# Reading the Interface of a CapF Minibinder

An arginine on a loop of the target stood out at this site: the starting binder met it with hydrophobic side chains, an acid and a stretch of backbone. The target was the capsular polysaccharide assembling protein CapF C-terminal domain-containing protein, and the binder was a helical protein of 79 residues.

Target sequence: METKNIWNDVQNPLELHTDNRGSIVDIFYKSNIEHVAVINSKPNTLRGNHYHKQSTQHMLMTKGSLEYWYKPANSNEAPQMILAKEGDMVSTFPNEIHALVIRGDGNQFVVFSEGVRGGSDYESDTFRVENIVPEDKMPA

Starting binder: MSRAERIRRLEEEVRELLERAEKETDPEKLAEIARQIVEKLGALQGRSAVFVELLNSLERMPNVKRNREARAALRAFEY

That arginine was the target's R128, approached by the binder's V52, L55, E59 and F77. Nearby, the binder's last residue, Y79, rested on the target's I39 and V111, while a binder loop ran past the target's L46 and M138.

All structures and outcomes here were model predictions, untested by experiment. Every substitution was made in the binder, and each mutant was compared with the best design up to that point, the template.

## 1. N56E/R75K/E78Y

After N56E/R75K/E78Y, the binder was predicted to hold the target more tightly than the starting design did. On helix 3, the new E56 formed a salt bridge with the target's R128, where asparagine had made no lasting contact. On helix 5, K75 packed against and hydrogen-bonded to the target's Y122. Y78 gave up glutamate's salt bridge to the target's R117 but laid its ring on Y122, E123 and T126. Any of these could have contributed, and together they became the template.

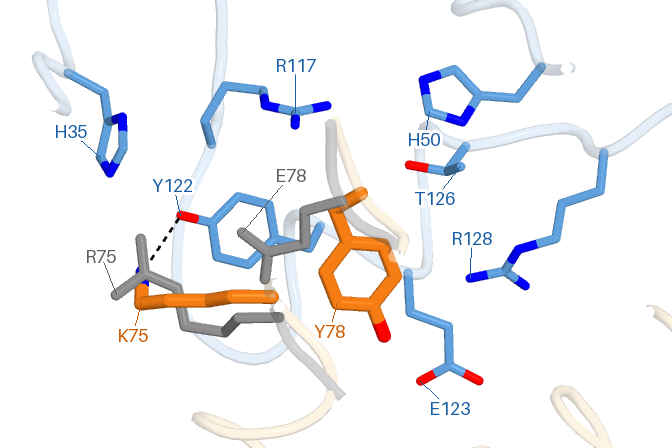
E78Y and R75K near the target's R117, Y122, E123 and T126, with old side chains in gray, new ones in orange and target residues in blue. Here and below, any dashes link polar atoms that lie close in one sampled model; the description keeps to bonds found in a majority of the models.

## 2. Q45P/Y78E

The Q45P/Y78E variant probably bound far worse, according to the model. In the binder's loop, proline lost glutamine's packing on the target's L46 and its hydrogen bond to G48. Glutamate at 78 still reached the target's Y122, but no longer covered E123 or T126. The binder's R47 and E56 also lost their partners, so the disturbance spread beyond either substitution.

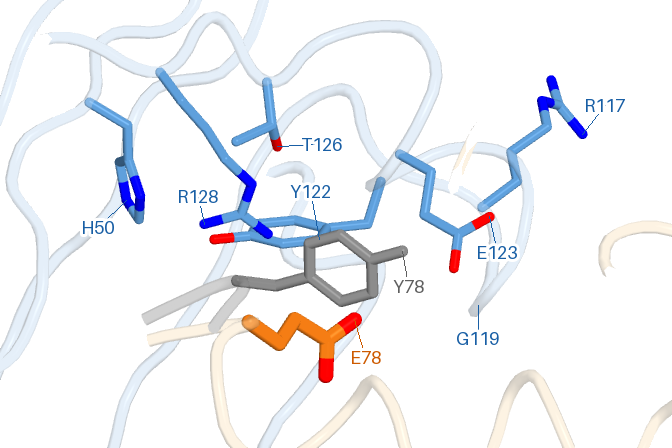
Y78E with the target's R117, Y122, E123 and T126.

## 3. R47K/E59L

The R47K/E59L substitutions reduced predicted affinity. The binder's loop residue R47 had packed on the target's M138 and hydrogen-bonded to the backbone of P139. Lysine kept the charge but only grazed that region, perhaps for want of arginine's broad guanidinium group. On helix 3, leucine gave up the salt bridge to the target's R128, and the two effects could not be separated.

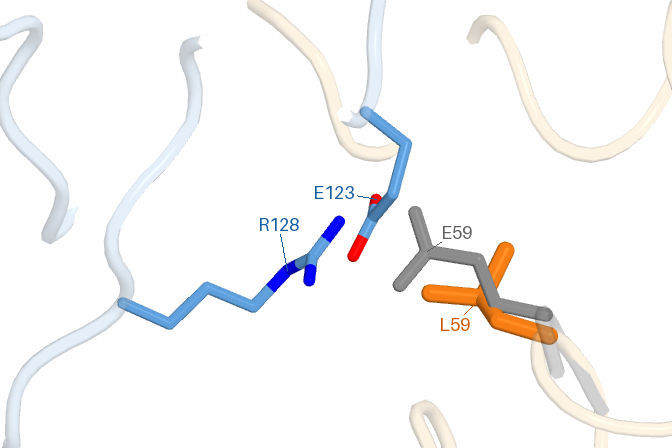
E59L beside the target's E123 and R128.

## 4. E56Q/Y79N

After E56Q/Y79N, the modelled binder held on much more loosely than the template. Neutral Q56 lost the salt bridge to the target's R128. N79 kept the backbone hydrogen bond with the target's G48 and found polar partners in Q57 and R117, but no longer packed on V111 or Y122. Those new bonds apparently could not repay the loss of both a charge and a ring.

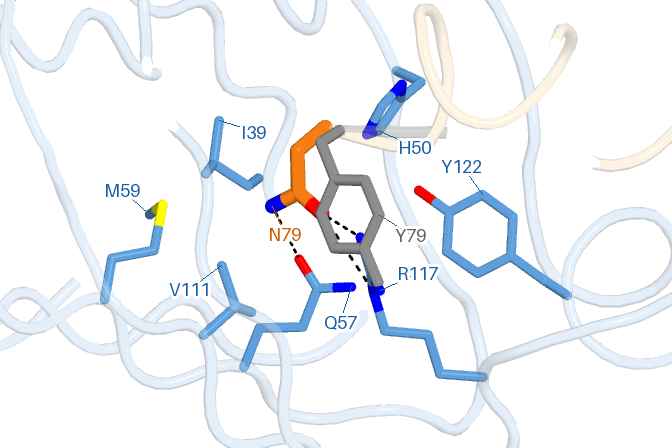
Y79N among the target's I39, Q57, V111, R117 and Y122.

## 5. G46H/R47N/K75V

The G46H/R47N/K75V variant was expected to bind far worse. It had no reliable placement on the target, so new contacts could not be read. It had put a bulky ring in place of a loop glycine, and removed the long side chains that reached the target's M138, P139 and Y122.

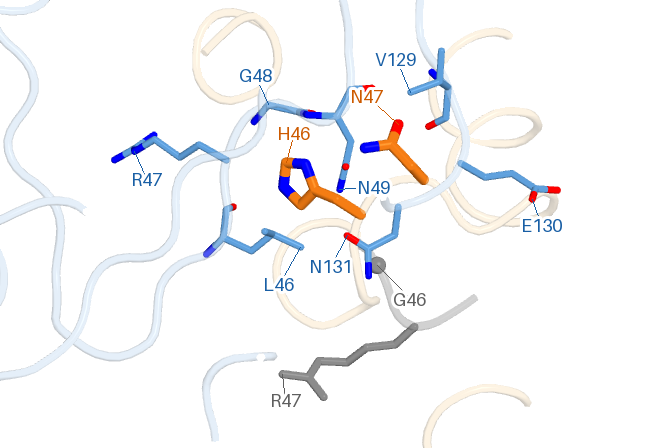
R47N and G46H, laid onto the earlier design's pose, near the target's L46, R47, G48 and N131.

## 6. K75Y/F77L

The K75Y/F77L substitutions lowered computed affinity. On helix 5, Y75 packed on the target's G119, abandoning lysine's hold on Y122. L77 made no lasting contact, though phenylalanine had only brushed the surface. A slender, flexible side chain may have suited position 75 better than a ring, but the change at 77 left that uncertain.

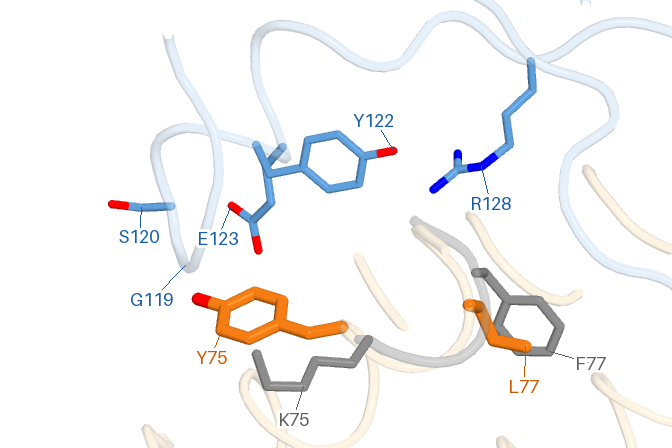
K75Y and F77L with the target's G119, Y122, E123 and R128.

## 7. G46K/R47F

After G46K/R47F, the binder's predicted grip was looser than the template's. K46 packed on the target's L46, M138 and P139 and hydrogen-bonded to the backbones of N44 and A140. However, F47, with no side-chain hydrogen-bond donor, lost arginine's contacts, and the binder's Q45 and K75 also lost hydrogen bonds. Filling the region from the neighboring position was evidently not enough.

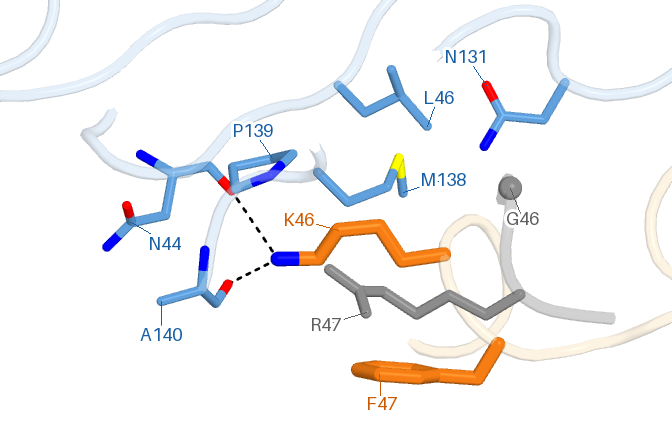
G46K and R47F near the target's L46, M138, P139 and A140.

## 8. V52N

The V52N variant probably bound about equally well in the model, and the template stayed. On helix 3, asparagine packed on the target's R128 just as valine had, suggesting that this contact did not require a hydrophobic side chain.

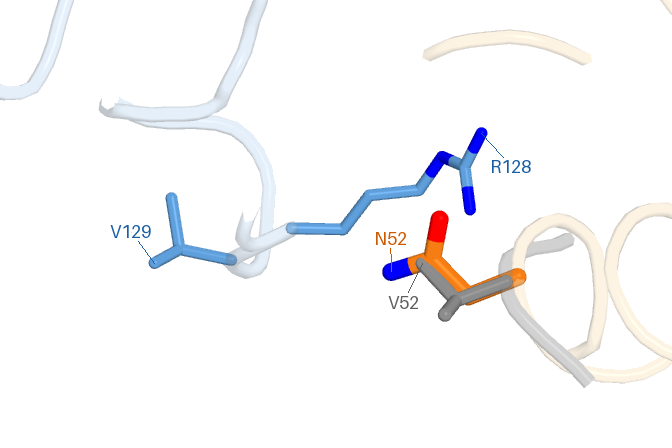
V52N beside the target's R128 and V129.

## 9. R60E/A76L

The R60E/A76L substitutions reduced predicted affinity. Neither arginine nor glutamate at 60, on helix 3, touched the target consistently. On helix 5, L76 gained a backbone hydrogen bond to the target's R47, while the binder's Y79 slipped off the target's V111. Leucine's bulk may have shifted the binder's tail, although the charge reversal could also have mattered.

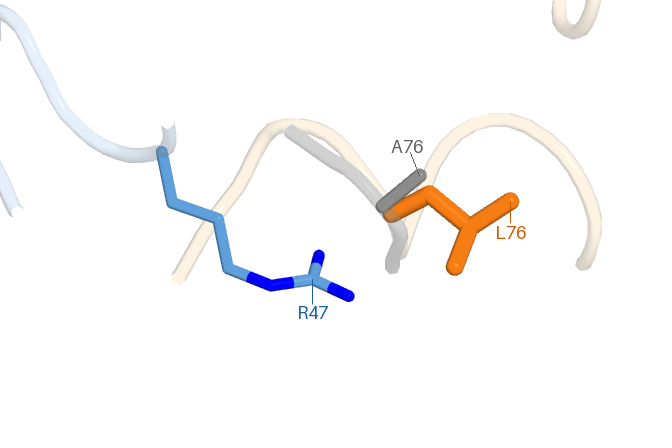
A76L next to the target's R47.

## 10. K75A

After K75A, the binder was expected to hold on more loosely than the template. Alanine was too short to keep lysine's packing and hydrogen bond with the target's Y122. The binder's Y79 also moved toward the target's H35 and A37, losing its backbone bond with G48 and its packing on Y122. This single substitution suggested that K75 both contacted the target and helped position the tail.

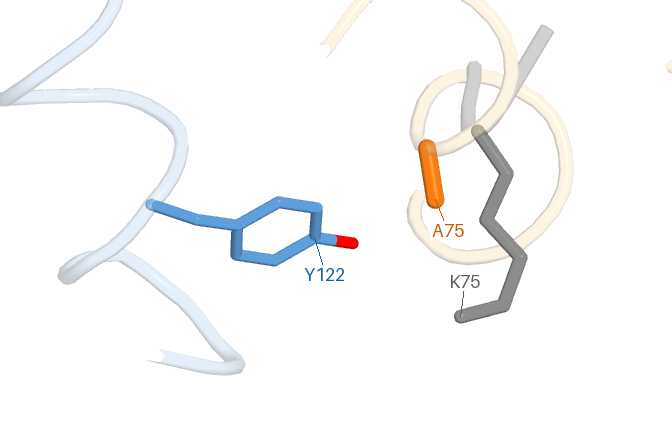
K75A beside the target's Y122.

## 11. R47E/E59N/K65H

The R47E/E59N/K65H variant was predicted to bind far worse. E47 scarcely reached the target's M138 and, as an acid, could not donate arginine's hydrogen bond to P139. N59 exchanged the salt bridge with the target's R128 for a hydrogen bond to E123. On helix 4, H65 lost lysine's salt bridge to that same glutamate. No one loss could be singled out.

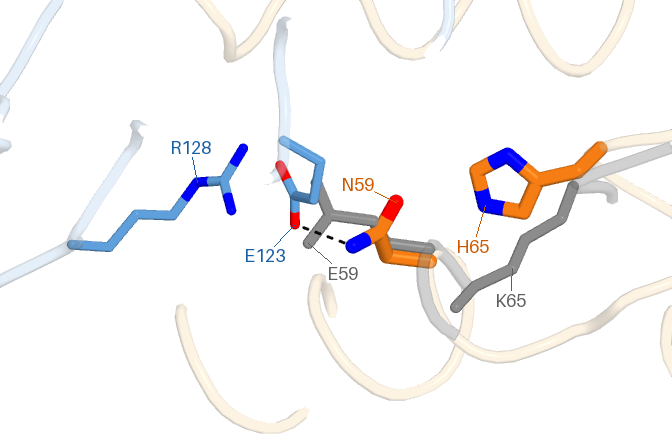
E59N and K65H with the target's E123 and R128.

## 12. E59M/F77I

The E59M/F77I substitutions sharply reduced computed affinity, leaving no dependable bound structure. Methionine removed the acid facing the target's R128, and isoleucine put a beta-branched side chain into helix 5. With no new contacts to inspect, the cause remained open.

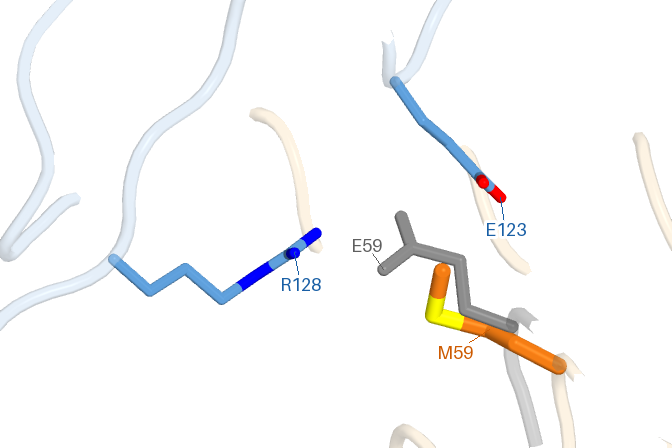
E59M near the target's E123 and R128.

## 13. Q45N/E59V

After Q45N/E59V, the modelled binder held the target more tightly, and this mutant became the template. The shorter N45 still packed on the target's L46 and now hydrogen-bonded to its backbone in place of G48's. V59 packed on the target's E123 without setting acid against acid, although the binder's E56 now lay near that charge. E56 added packing to its salt bridge with R128, and the binder's Y78 gained a hydrogen bond to E123.

The salt bridge from position 59 was therefore dispensable here. Yet leucine, asparagine and methionine had all appeared there in poorer mutants, so removing the charge was no guarantee. Valine's compact shape or the accompanying substitutions may have made the difference.

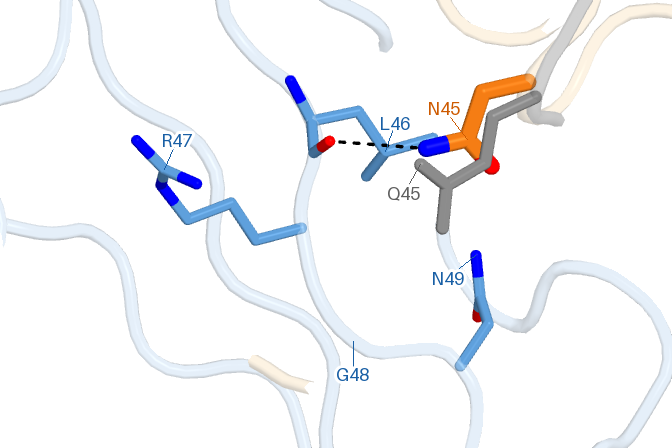
Q45N alongside the target's L46, R47, G48 and N49.

## 14. R47G/E56F

The R47G/E56F variant probably bound far worse, as the model found no convincing way to seat it. Glycine removed the side chain that had reached the target's M138 and P139. Phenylalanine removed the acid paired with the target's R128, which mattered plausibly more now that E59 was gone.

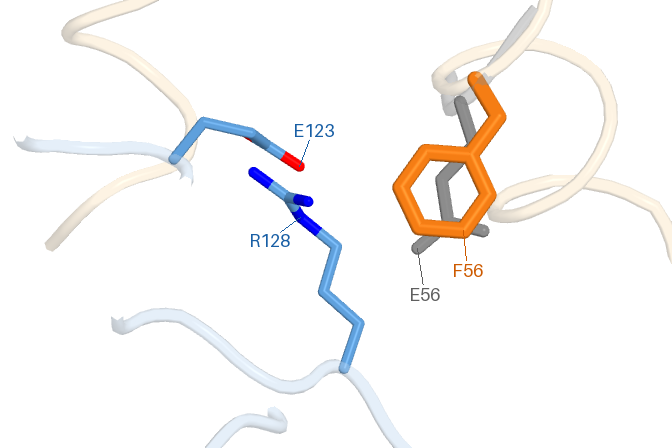
E56F near the target's E123 and R128.

## 15. A76G

The A76G substitution enhanced predicted affinity and was carried into the template. Both alanine and glycine, on helix 5, merely brushed the target's R47, so contacts did not explain the gain. Less bulk or a freer backbone may have helped the tail settle, which would also fit the poorer result with leucine.

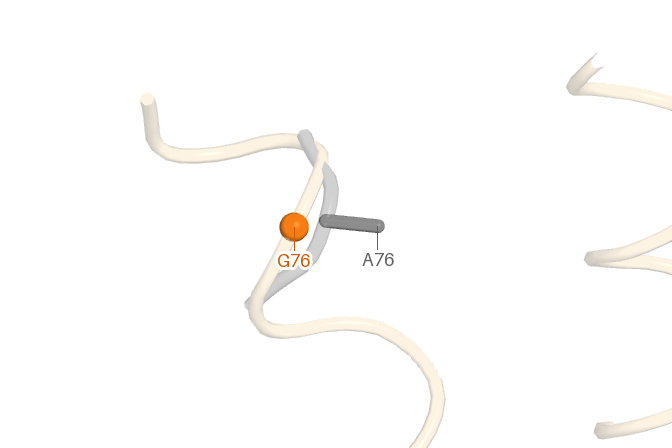
A76G, with no target residue close enough to be drawn.

## 16. E22R/V38A/V52N

After E22R/V38A/V52N, the binder was predicted to hold on about as tightly as the template, which was kept. Positions 22 and 38, on helices 1 and 2, stayed clear of the target. N52 kept its packing on the target's R128 and added a hydrogen bond to the backbone of V129, with no evident net benefit.

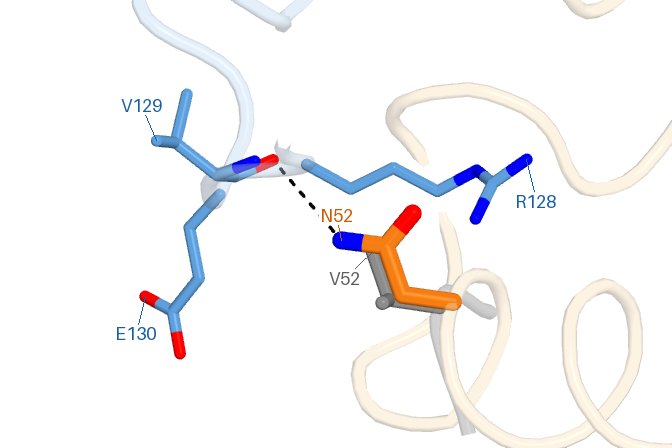
V52N with the target's R128, V129 and E130.

## 17. K40L/V50N/V52N

The K40L/V50N/V52N variant was expected to bind about equally well and was not adopted. Position 40 on helix 2 and position 50 in the loop had no lasting target contact, before or after. N52 again reached the target's R128 and V129, and again the extra hydrogen bond brought no clear gain.

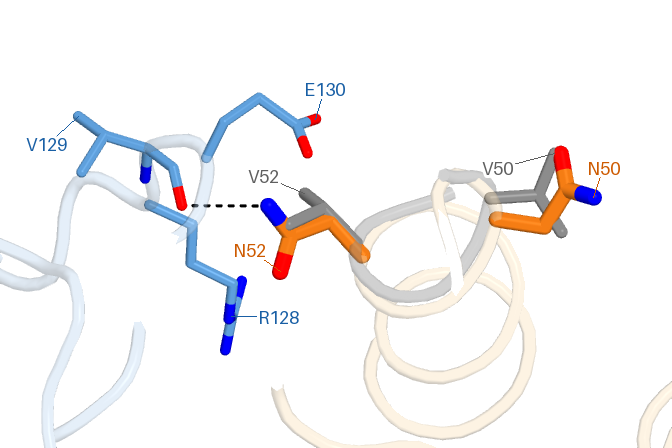
V52N and V50N near the target's R128, V129 and E130.

## What the predictions favored

The best design overall was mutant 15, carrying Q45N/N56E/E59V/R75K/A76G/E78Y. It had a confidently modelled interface and was predicted to bind far better than the starting design.

Final binder: MSRAERIRRLEEEVRELLERAEKETDPEKLAEIARQIVEKLGALNGRSAVFVELLESLVRMPNVKRNREARAALKGFYY

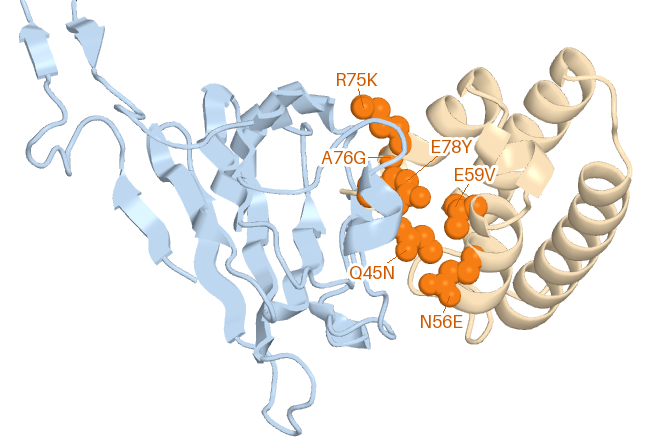
The whole final complex, with the target in pale blue, the binder in pale orange and side chains that differ from the start as orange spheres.

At the binder's tail, the predictions favored tyrosine at 79, against the target's I39, V111 and Y122, and tyrosine at 78, across Y122, E123 and T126. They also favored lysine at 75, reaching the target's Y122, and glycine at 76. Only the last two preferences were isolated by single substitutions.

Facing the target's R128, they favored an acid at binder position 56, with packing from L55 and from either valine or asparagine at 52. The target's neighboring E123 was met by a compact valine at 59 and, in the final model, a salt bridge from the binder's R60. In the binder's loop, they favored asparagine at 45 against the target's L46, and arginine at 47 against M138 and P139.

The changes to avoid, by these predictions, were trimming K75, exchanging the terminal tyrosines for small polar residues, removing the acid at 56 and replacing the binder's R47. Every mutant that lost that arginine fared worse, even with lysine in its place, although each carried other substitutions too.